A binder for this site on bacterial 3-isopropylmalate dehydratase had to cover a largely helical patch of aliphatic side chains while accommodating both positive and negative charges among them. Burying nonpolar surface generally helps two proteins associate, but taking water away from a charge without supplying a partner is costly.

Target sequence: MSISNTIVVDGKVWKFGDDINTDFMAPSFSKGMEWEQAKKTILHIHEGFTEGVAEGDVIVAGANFGCGSSRQQAPANLKMLGIGCVVAESFGRIFFRNAVAIALPVMACPGISEAFNEGDDLQLDFEKSLVKNVTQGTEMQGALMPEDLLKIVRAGGVMAVLKEEAAA

Starting binder, a 71-residue minibinder: PTLEEVFEDIKEIFINQMEFMPGGVTEEEVKETLYESFSKLKKTLSLEELIEKTKRLRDKFIELMLILNRI

In silico complex, binder last:
Amino acid sequence: MSISNTIVVDGKVWKFGDDINTDFMAPSFSKGMEWEQAKKTILHIHEGFTEGVAEGDVIVAGANFGCGSSRQQAPANLKMLGIGCVVAESFGRIFFRNAVAIALPVMACPGISEAFNEGDDLQLDFEKSLVKNVTQGTEMQGALMPEDLLKIVRAGGVMAVLKEEAAA
Amino acid sequence: PTLEEVFEDIKEIFINQMEFMPGGVTEEEVKETLYESFSKLKKTLSLEELIEKTKRLRDKFIELMLILNRI
């Protein structure tokens, strides 16, 4: 029986810069590809990412992660790759909303880019917005998430909430 | 009203709320969730109970969209 409603993520950091737009996460040219081929296109600008990313790994990024046009597949692709969370200086508004809707943990944390190196171990207590750099032994406070958004992520996303409501 | 008429009204309500859908939730996912939910409920609920449950689902869906659109 699960007794935990806490979202804790622990994974190795893949580091990105500013303005990583949704086309890098869900390229138009990958539309219609089988997942095994399509996944190799995701965030390909980071050499080695698609070959090296493992279930539970995390992304640390700069400003405006997920900027650009609305791509509903962008956060879904990251979740399908096994990304446990994204912590960034800031997010595109639509990307952030879409990530919450499918329960991909996302957190704005000013200063995160300078606090982490590629390959560091990151631990996130999503409920408290507490980010730990396990490798360096430091911690920092990210932006708190309103309780109503936490409830959506905790439940597994919008569709999970609707399924729970249908069952009640 | 017949059960079929109730079901069509509910689908129309969900479809009319689609303009507020975040990119990760599709019309097809909403429709499939409705069908799955109603398939289970038809086995155990009266028509009146089913209508009331569906109004609750609609209200919950609208609530979630308002929460997400605050971002």

All structures and binding outcomes described here came from computation, and none was measured.

At the start, the binder's third helix supplied most of the interface. Its Leu64 lay against target Ile152, Val158, Val161 and Leu162, and its Leu68 against target Arg97, Val100, Ala101 and Ile152. Binder Arg56 and Arg70 formed salt bridges with target Glu165 and Asp148, respectively. A script chose the edits, and each design was made from and compared with the best one so far, called the parent.

The edit Glu12→Lys left predicted affinity essentially unchanged, and the parent stayed. This position in the binder's first helix had no stable contact with the target as either residue, which probably explains why reversing its charge mattered so little.

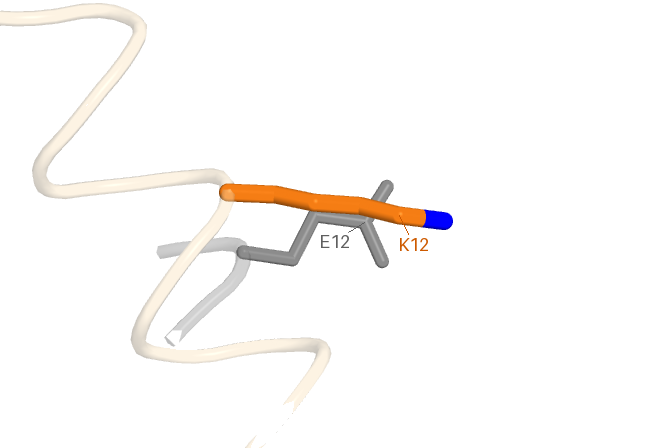
Glu12→Lys is shown with the old side chain gray and the new one orange; target residues, blue in the close-ups, are too distant to appear here. Here and below, any dashes link polar atoms that lie close in one sampled model; a bond that most other predictions lack is treated as absent in the text.

Pro22→Thr, Gly23→Leu, Gly24→Leu and Leu64→Met together were neutral by the score and were not kept. Where the first helix ended, the backbone hydrogen bond from binder Gly23 to target Asn98 gave way to bonds from Thr22 and Leu24, and Leu24 also rested on target Gln72 and Pro75. Binder Met64 met the same nonpolar residues as leucine had. The added contact brought no net benefit.

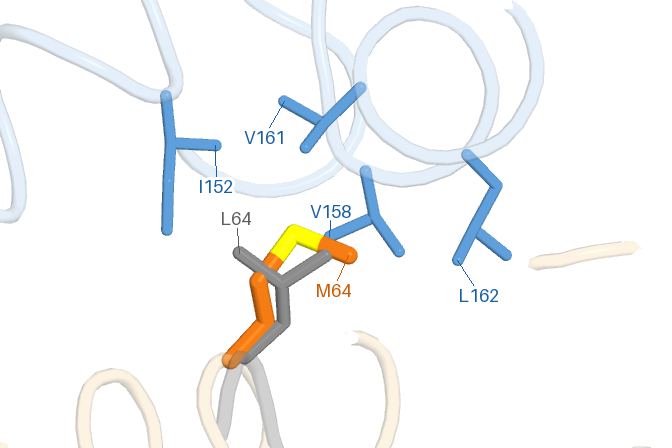
Leu64→Met is shown with target Ile152, Val158, Val161 and Leu162.

With Phe7→Met, Pro22→Asp, Gly23→Lys and Ser37→Ile, predicted affinity increased, and this design became the parent. Binder Asp22 hydrogen-bonded to target Ser70, replacing proline's contact with target Ala101, while Lys23 gave up the backbone bond to target Asn98. In the second helix, Ile37 reached target Lys163 and Ala166, where serine had only grazed Ala166. Binder Met7 made no lasting contact. The new hydrogen bond and the larger nonpolar side chain were both plausible contributors, but neither was tested alone.

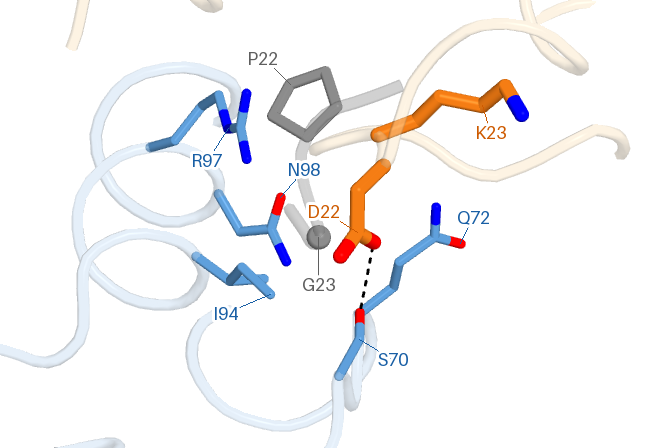
Pro22→Asp and Gly23→Lys are shown near target Ser70, Gln72, Arg97 and Asn98, with the old binder laid onto the new pose.

The combination of Arg56→Tyr, Lys60→Thr, Ile67→Tyr and Leu68→Gln was computed to be highly unfavorable and was discarded. The binder could no longer be placed reliably, so its new contacts were unknown. The edits removed the charge paired with target Glu165, altered side chains lying on target Val161, Leu162 and Leu149, and put a polar amide where leucine had covered target Val100 and Ala101. Any of these could have contributed.

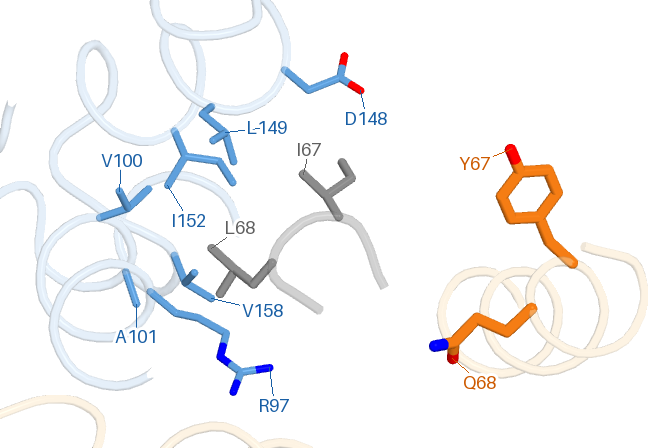
Leu68→Gln and Ile67→Tyr are laid onto the parent's pose, beside target Arg97, Val100, Ala101, Asp148 and Leu149.

Lys42→Ile was superior by the score and was carried forward. Neither side chain at this second-helix position engaged the target consistently, so the contacts did not explain the gain. An effect on the binder's own fold was one possibility.

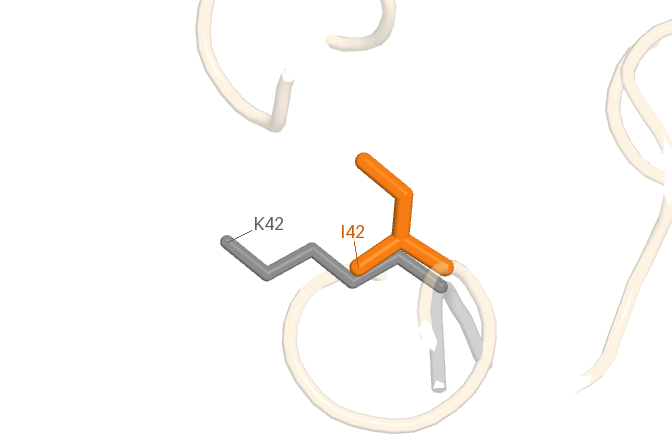
Lys42→Ile is shown with no target residue near enough to draw.

Predicted affinity decreased sharply with Thr33→Ser, Glu36→Asp, Leu64→Phe and Ile71→Met, and the parent was retained. No trustworthy arrangement of the complex emerged. In the parent, Thr33 had touched target Met159 and Lys163, Glu36 had paired with that lysine, and Ile71 had lain on target Phe96, Arg97 and Leu149. Shorter side chains may have lost their reach, or a rigid ring at binder position 64 may have fitted poorly.

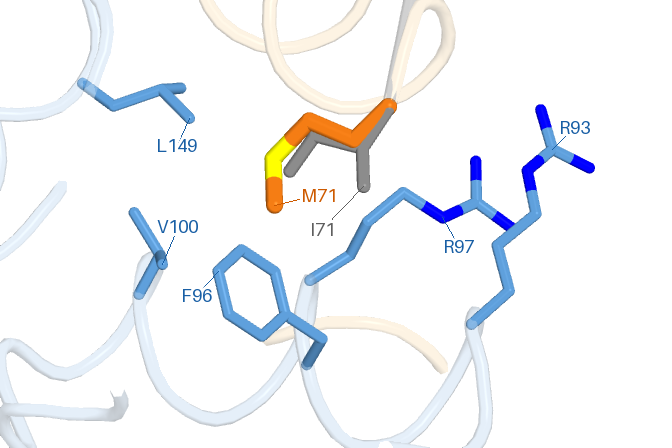
Ile71→Met is shown with target Arg93, Phe96, Arg97, Val100 and Leu149.

Ile37→Val, Arg56→Glu and Arg70→Asp were expected to leave affinity about where it was, and were not adopted. Binder Val37 kept the contact with target Ala166 but not Lys163, and the salt bridges to target Glu165 and Asp148 both disappeared. Those ion pairs seemed to contribute little, as is common when water can solvate the separated charges.

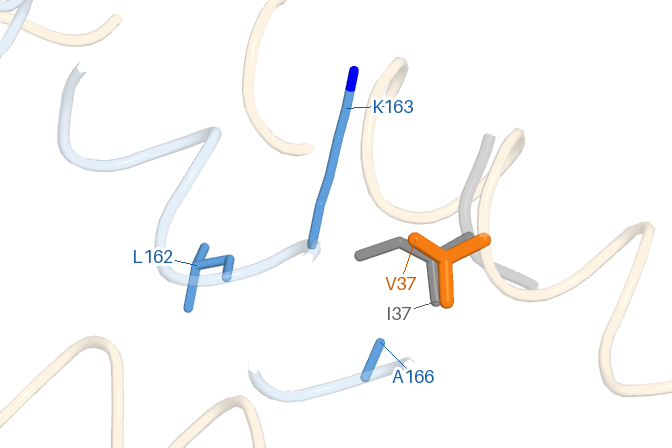
Ile37→Val is shown beside target Leu162, Lys163 and Ala166.

The design with Glu29→Asp and Leu68→Phe was inferior by the score and was dropped. Binder Asp29, in the second helix, settled against target Met159. Binder Phe68 extended to target Leu149, Ile152 and Val158, but binder Phe61 and Leu64 both lost their contact with Val158. The larger ring may have gained its surface at its neighbors' expense, although it was not tested separately.

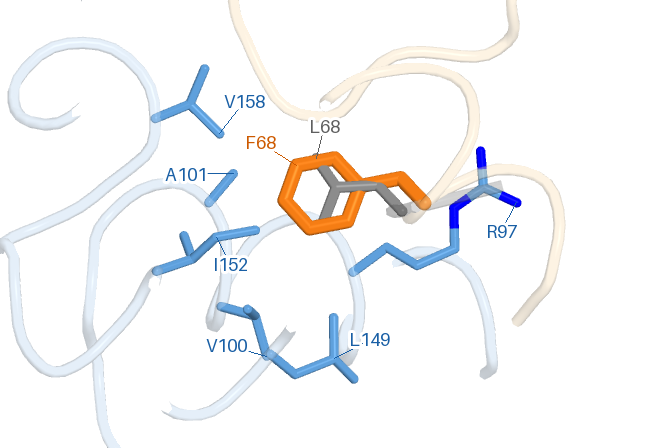
Leu68→Phe is shown among target Arg97, Val100, Ala101, Leu149, Ile152 and Val158.

On its own, Asn69→Leu was expected to reduce affinity, so asparagine stayed. Near the end of the third helix, asparagine had brushed target Arg93 and Arg97, and leucine only skimmed Arg97. Elsewhere, binder Gly24 lost a backbone hydrogen bond to target Asn98. A nonpolar side chain probably had little to bury at this charged edge.

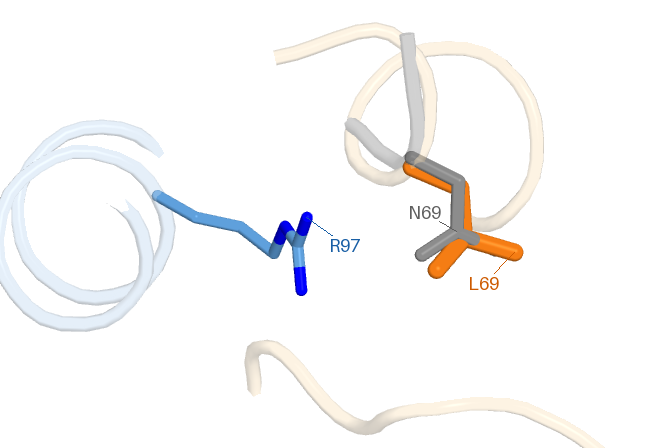
Asn69→Leu is shown next to target Arg97.

Lys23→Trp, Gly24→His, Lys53→Trp and Leu64→Trp gave a design far inferior by the score, which was set aside. Its placement on the target was too uncertain to interpret. In the parent, the Gly24 backbone had bonded to target Gln72 and Asn98, Lys53 to the backbone of target Ala166, and Leu64 had fitted against target Ile152, Val158 and Val161. Four new aromatic side chains may have been too bulky for these close approaches.

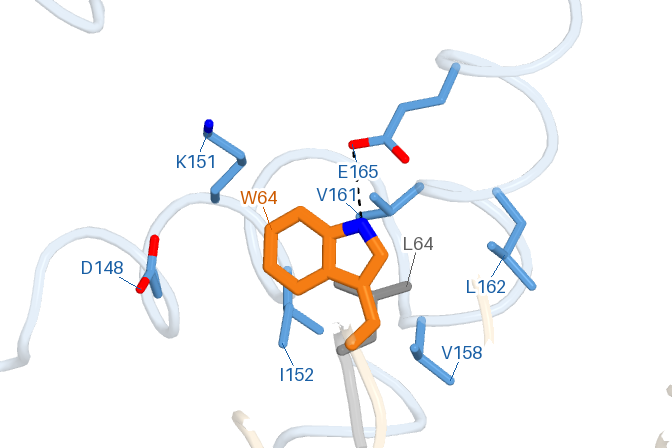
Leu64→Trp is shown with target Ile152, Val158, Val161 and Leu162 among its neighbors.

The pair Lys11→Glu and Leu47→Asp was computed to be favorable and entered the parent. Neither position, one in the first helix and one in a loop, held a contact with the target before or after. Elsewhere, binder Asp22 regained its hydrogen bond to target Ser70, and binder Arg56 leaned on target Glu165 and Ala168. The benefit appeared indirect, perhaps arising from the more negative surface or a changed loop.

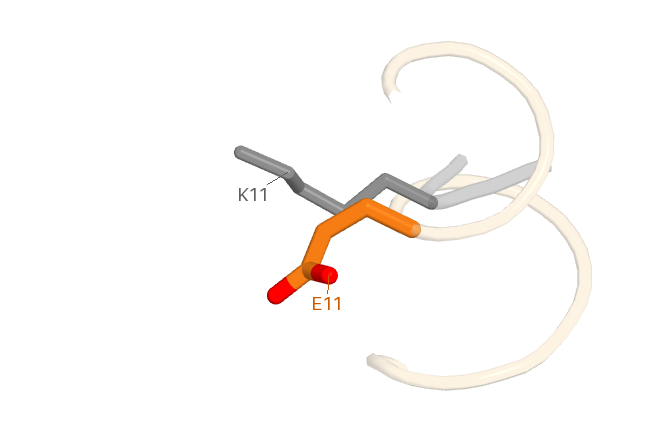
Lys11→Glu is shown with no target residue within drawing range.

A large decrease in predicted affinity followed Leu57→Ile, Ile67→Glu, Leu68→Val and Arg70→Gln, and none was kept. The shorter Val68 still touched target Arg97 but no longer reached target Val100, Ala101 or Ile152. Binder Glu67 placed a negative charge beside target Asp148, just as Gln70 gave up the salt bridge to it. Binder Ile57 exchanged target Glu165 for Leu162. Lost nonpolar packing and charge repulsion were both likely costs.

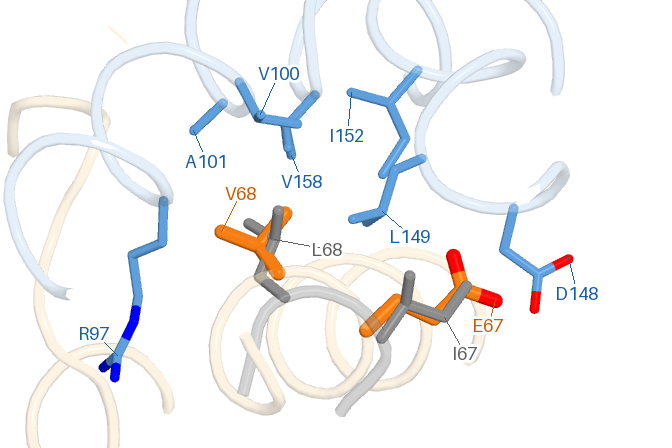
Leu68→Val and Ile67→Glu are shown with target Arg97, Val100, Ala101, Asp148 and Ile152.

Lys23→Tyr, Val25→Arg, Phe61→Thr and Leu64→Trp were expected to reduce affinity greatly, and the parent stood. The prediction gave no dependable binding geometry. Binder Val25, Phe61 and Leu64 had all converged on target Val158, so introducing a charge, a small polar group and a bulky ring together probably disrupted that nonpolar cluster.

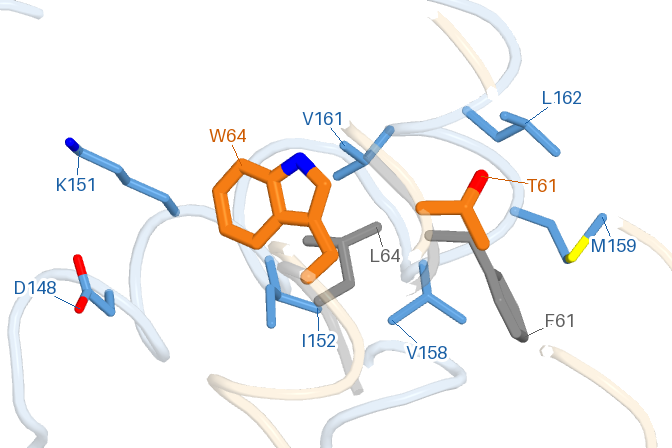
Leu64→Trp and Phe61→Thr are shown near target Ile152, Val158, Met159, Val161 and Leu162.

Tyr35→Glu, Lys40→Glu and Phe61→Met were expected to enhance affinity, and all were carried forward. The two second-helix positions had no steady partner on the target in either form. Binder Met61 kept target Leu162 but released Val158, and the binder shifted. Its Met7 now lay on target Leu162, Lys163 and Ala166, while its Val25 left target Val158 and Met159. A flexible methionine might have let the first helix settle in, though the added negative charge could also have mattered.

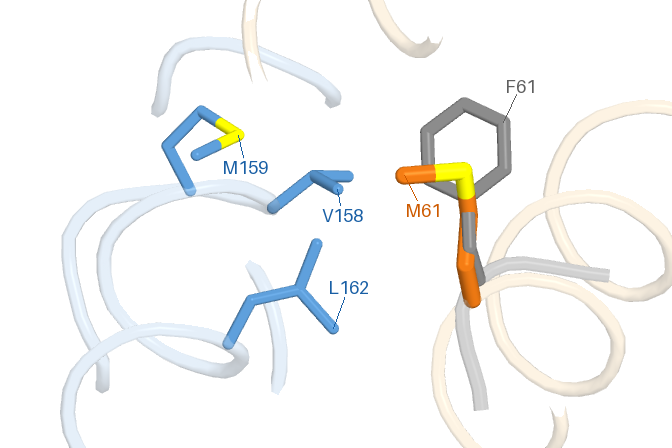
Phe61→Met is shown with target Val158, Met159 and Leu162.

Predicted affinity decreased with Phe14→Tyr, Met18→Glu, Met65→Lys and Asn69→Asp, which were not retained. Binder Tyr14 kept target Val158 but lost Ala101 and Met159. Binder Met18 had covered target Arg97, Asn98 and Ala101, whereas glutamate met target Gln72 instead, and binder Lys65 lost the contact with target Val158. Binder Asp69 gained a salt bridge to target Arg97 and a backbone hydrogen bond to target Arg93, apparently too little to repay the lost packing.

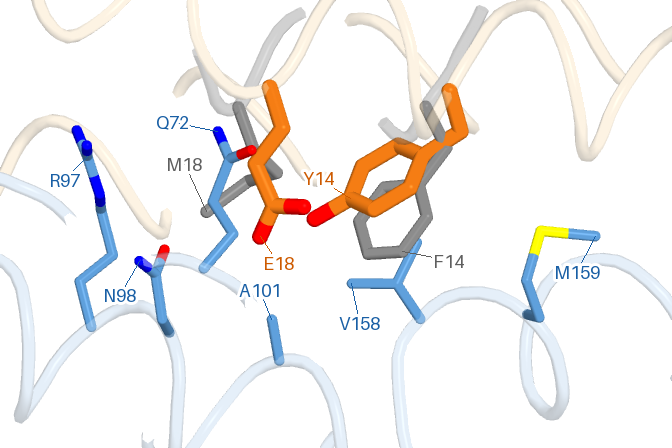
Met18→Glu and Phe14→Tyr are shown with target Gln72, Arg97, Asn98, Ala101, Val158 and Met159.

Together, Lys60→Phe and Leu64→Met were computed to be strongly unfavorable and were discarded. Binder Phe60 added target Glu165 to its contacts, but Met64 lost target Ile152 and Leu162, and the binder moved so that its Met7 came away from target Leu162, Lys163 and Ala166. Methionine at position 64 had appeared in an earlier neutral design, so the cost may have come from Phe60, from the pairing, or from the different parent.

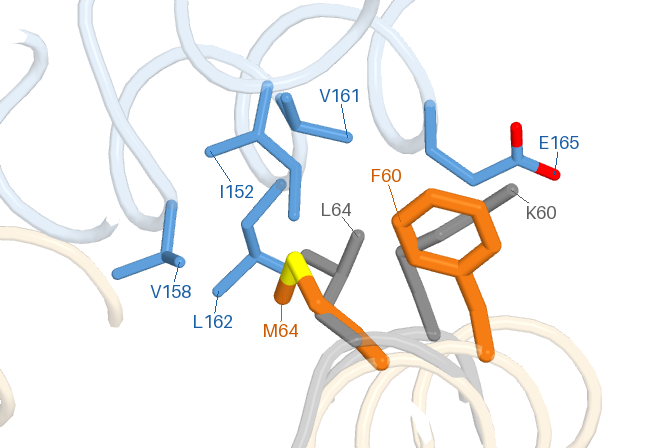
Leu64→Met and Lys60→Phe are shown against target Ile152, Val158, Val161, Leu162 and Glu165.

The single edit Lys53→His was far inferior by the score, and lysine was kept. Histidine preserved both the packing on target Ala166 and the hydrogen bond to its backbone, so local contacts did not explain the loss. The binder shifted, however, and its Met7 again lost target Leu162, Lys163 and Ala166. New contacts, including a salt bridge from binder Glu36 to target Lys163, evidently did not compensate.

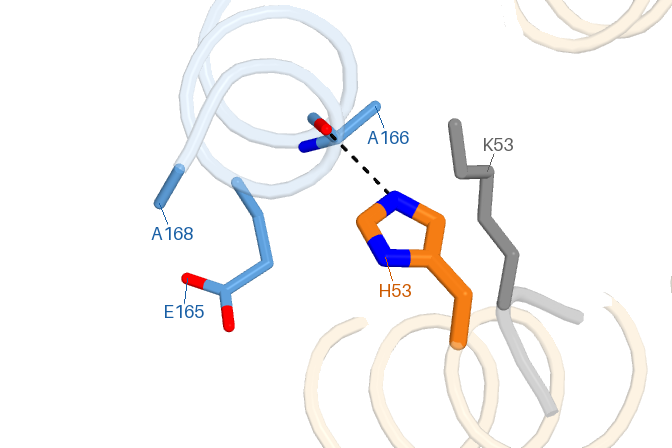
Lys53→His is shown beside target Glu165, Ala166 and Ala168.

The best design overall was the one that introduced Tyr35→Glu, Lys40→Glu and Phe61→Met, having inherited Phe7→Met, Lys11→Glu, Pro22→Asp, Gly23→Lys, Ser37→Ile, Lys42→Ile and Leu47→Asp. It was far superior to the start by the score, and its interface was predicted with confidence.

Final sequence: PTLEEVMEDIEEIFINQMEFMDKGVTEEEVKETLEEIFSELIKTLSDEELIEKTKRLRDKMIELMLILNRI

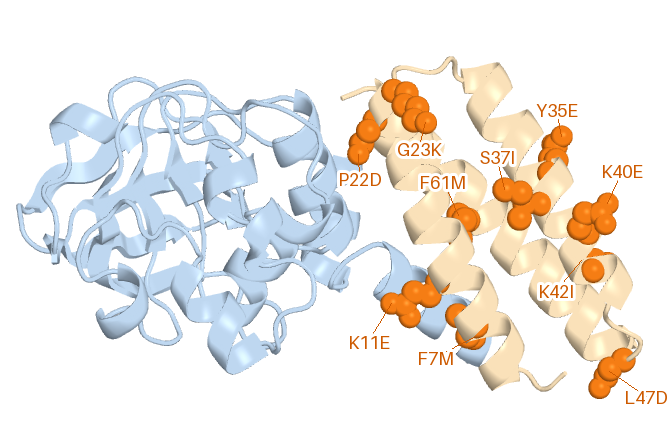
The whole final complex is shown with the target pale blue, the binder pale orange and side chains that differ from the start as orange spheres.

The predictions favored a binder that laid nonpolar side chains from two helices across target Ala101, Ile152, Val158, Met159 and Leu162. On the binder's third helix, that meant leucines at 64 and 68, supported by Leu57, Met61, Met65 and the terminal Ile71, with Lys60 lying along target Val161 and Leu162. On its first helix, it meant Met7, Ile10, Phe14 and Met18. At the edges, the preferred design had Asp22 bonded to target Ser70, and single edits favored lysine over histidine at binder position 53 and asparagine over leucine at 69. Away from the interface, isoleucine was favored over lysine at 42.

The predictions disfavored designs with an aromatic ring at binder position 64, a smaller, larger or polar replacement for Leu68, an acid at 67 beside target Asp148, or charges in place of the interface methionines at 18 and 65. These warnings came from combined edits, so each remained an inference. The salt bridges from binder Arg56 and Arg70 appeared dispensable in the parent where both charges were reversed, which suggested that well-fitted nonpolar packing counted for more in predicted affinity than ion pairs at the rim.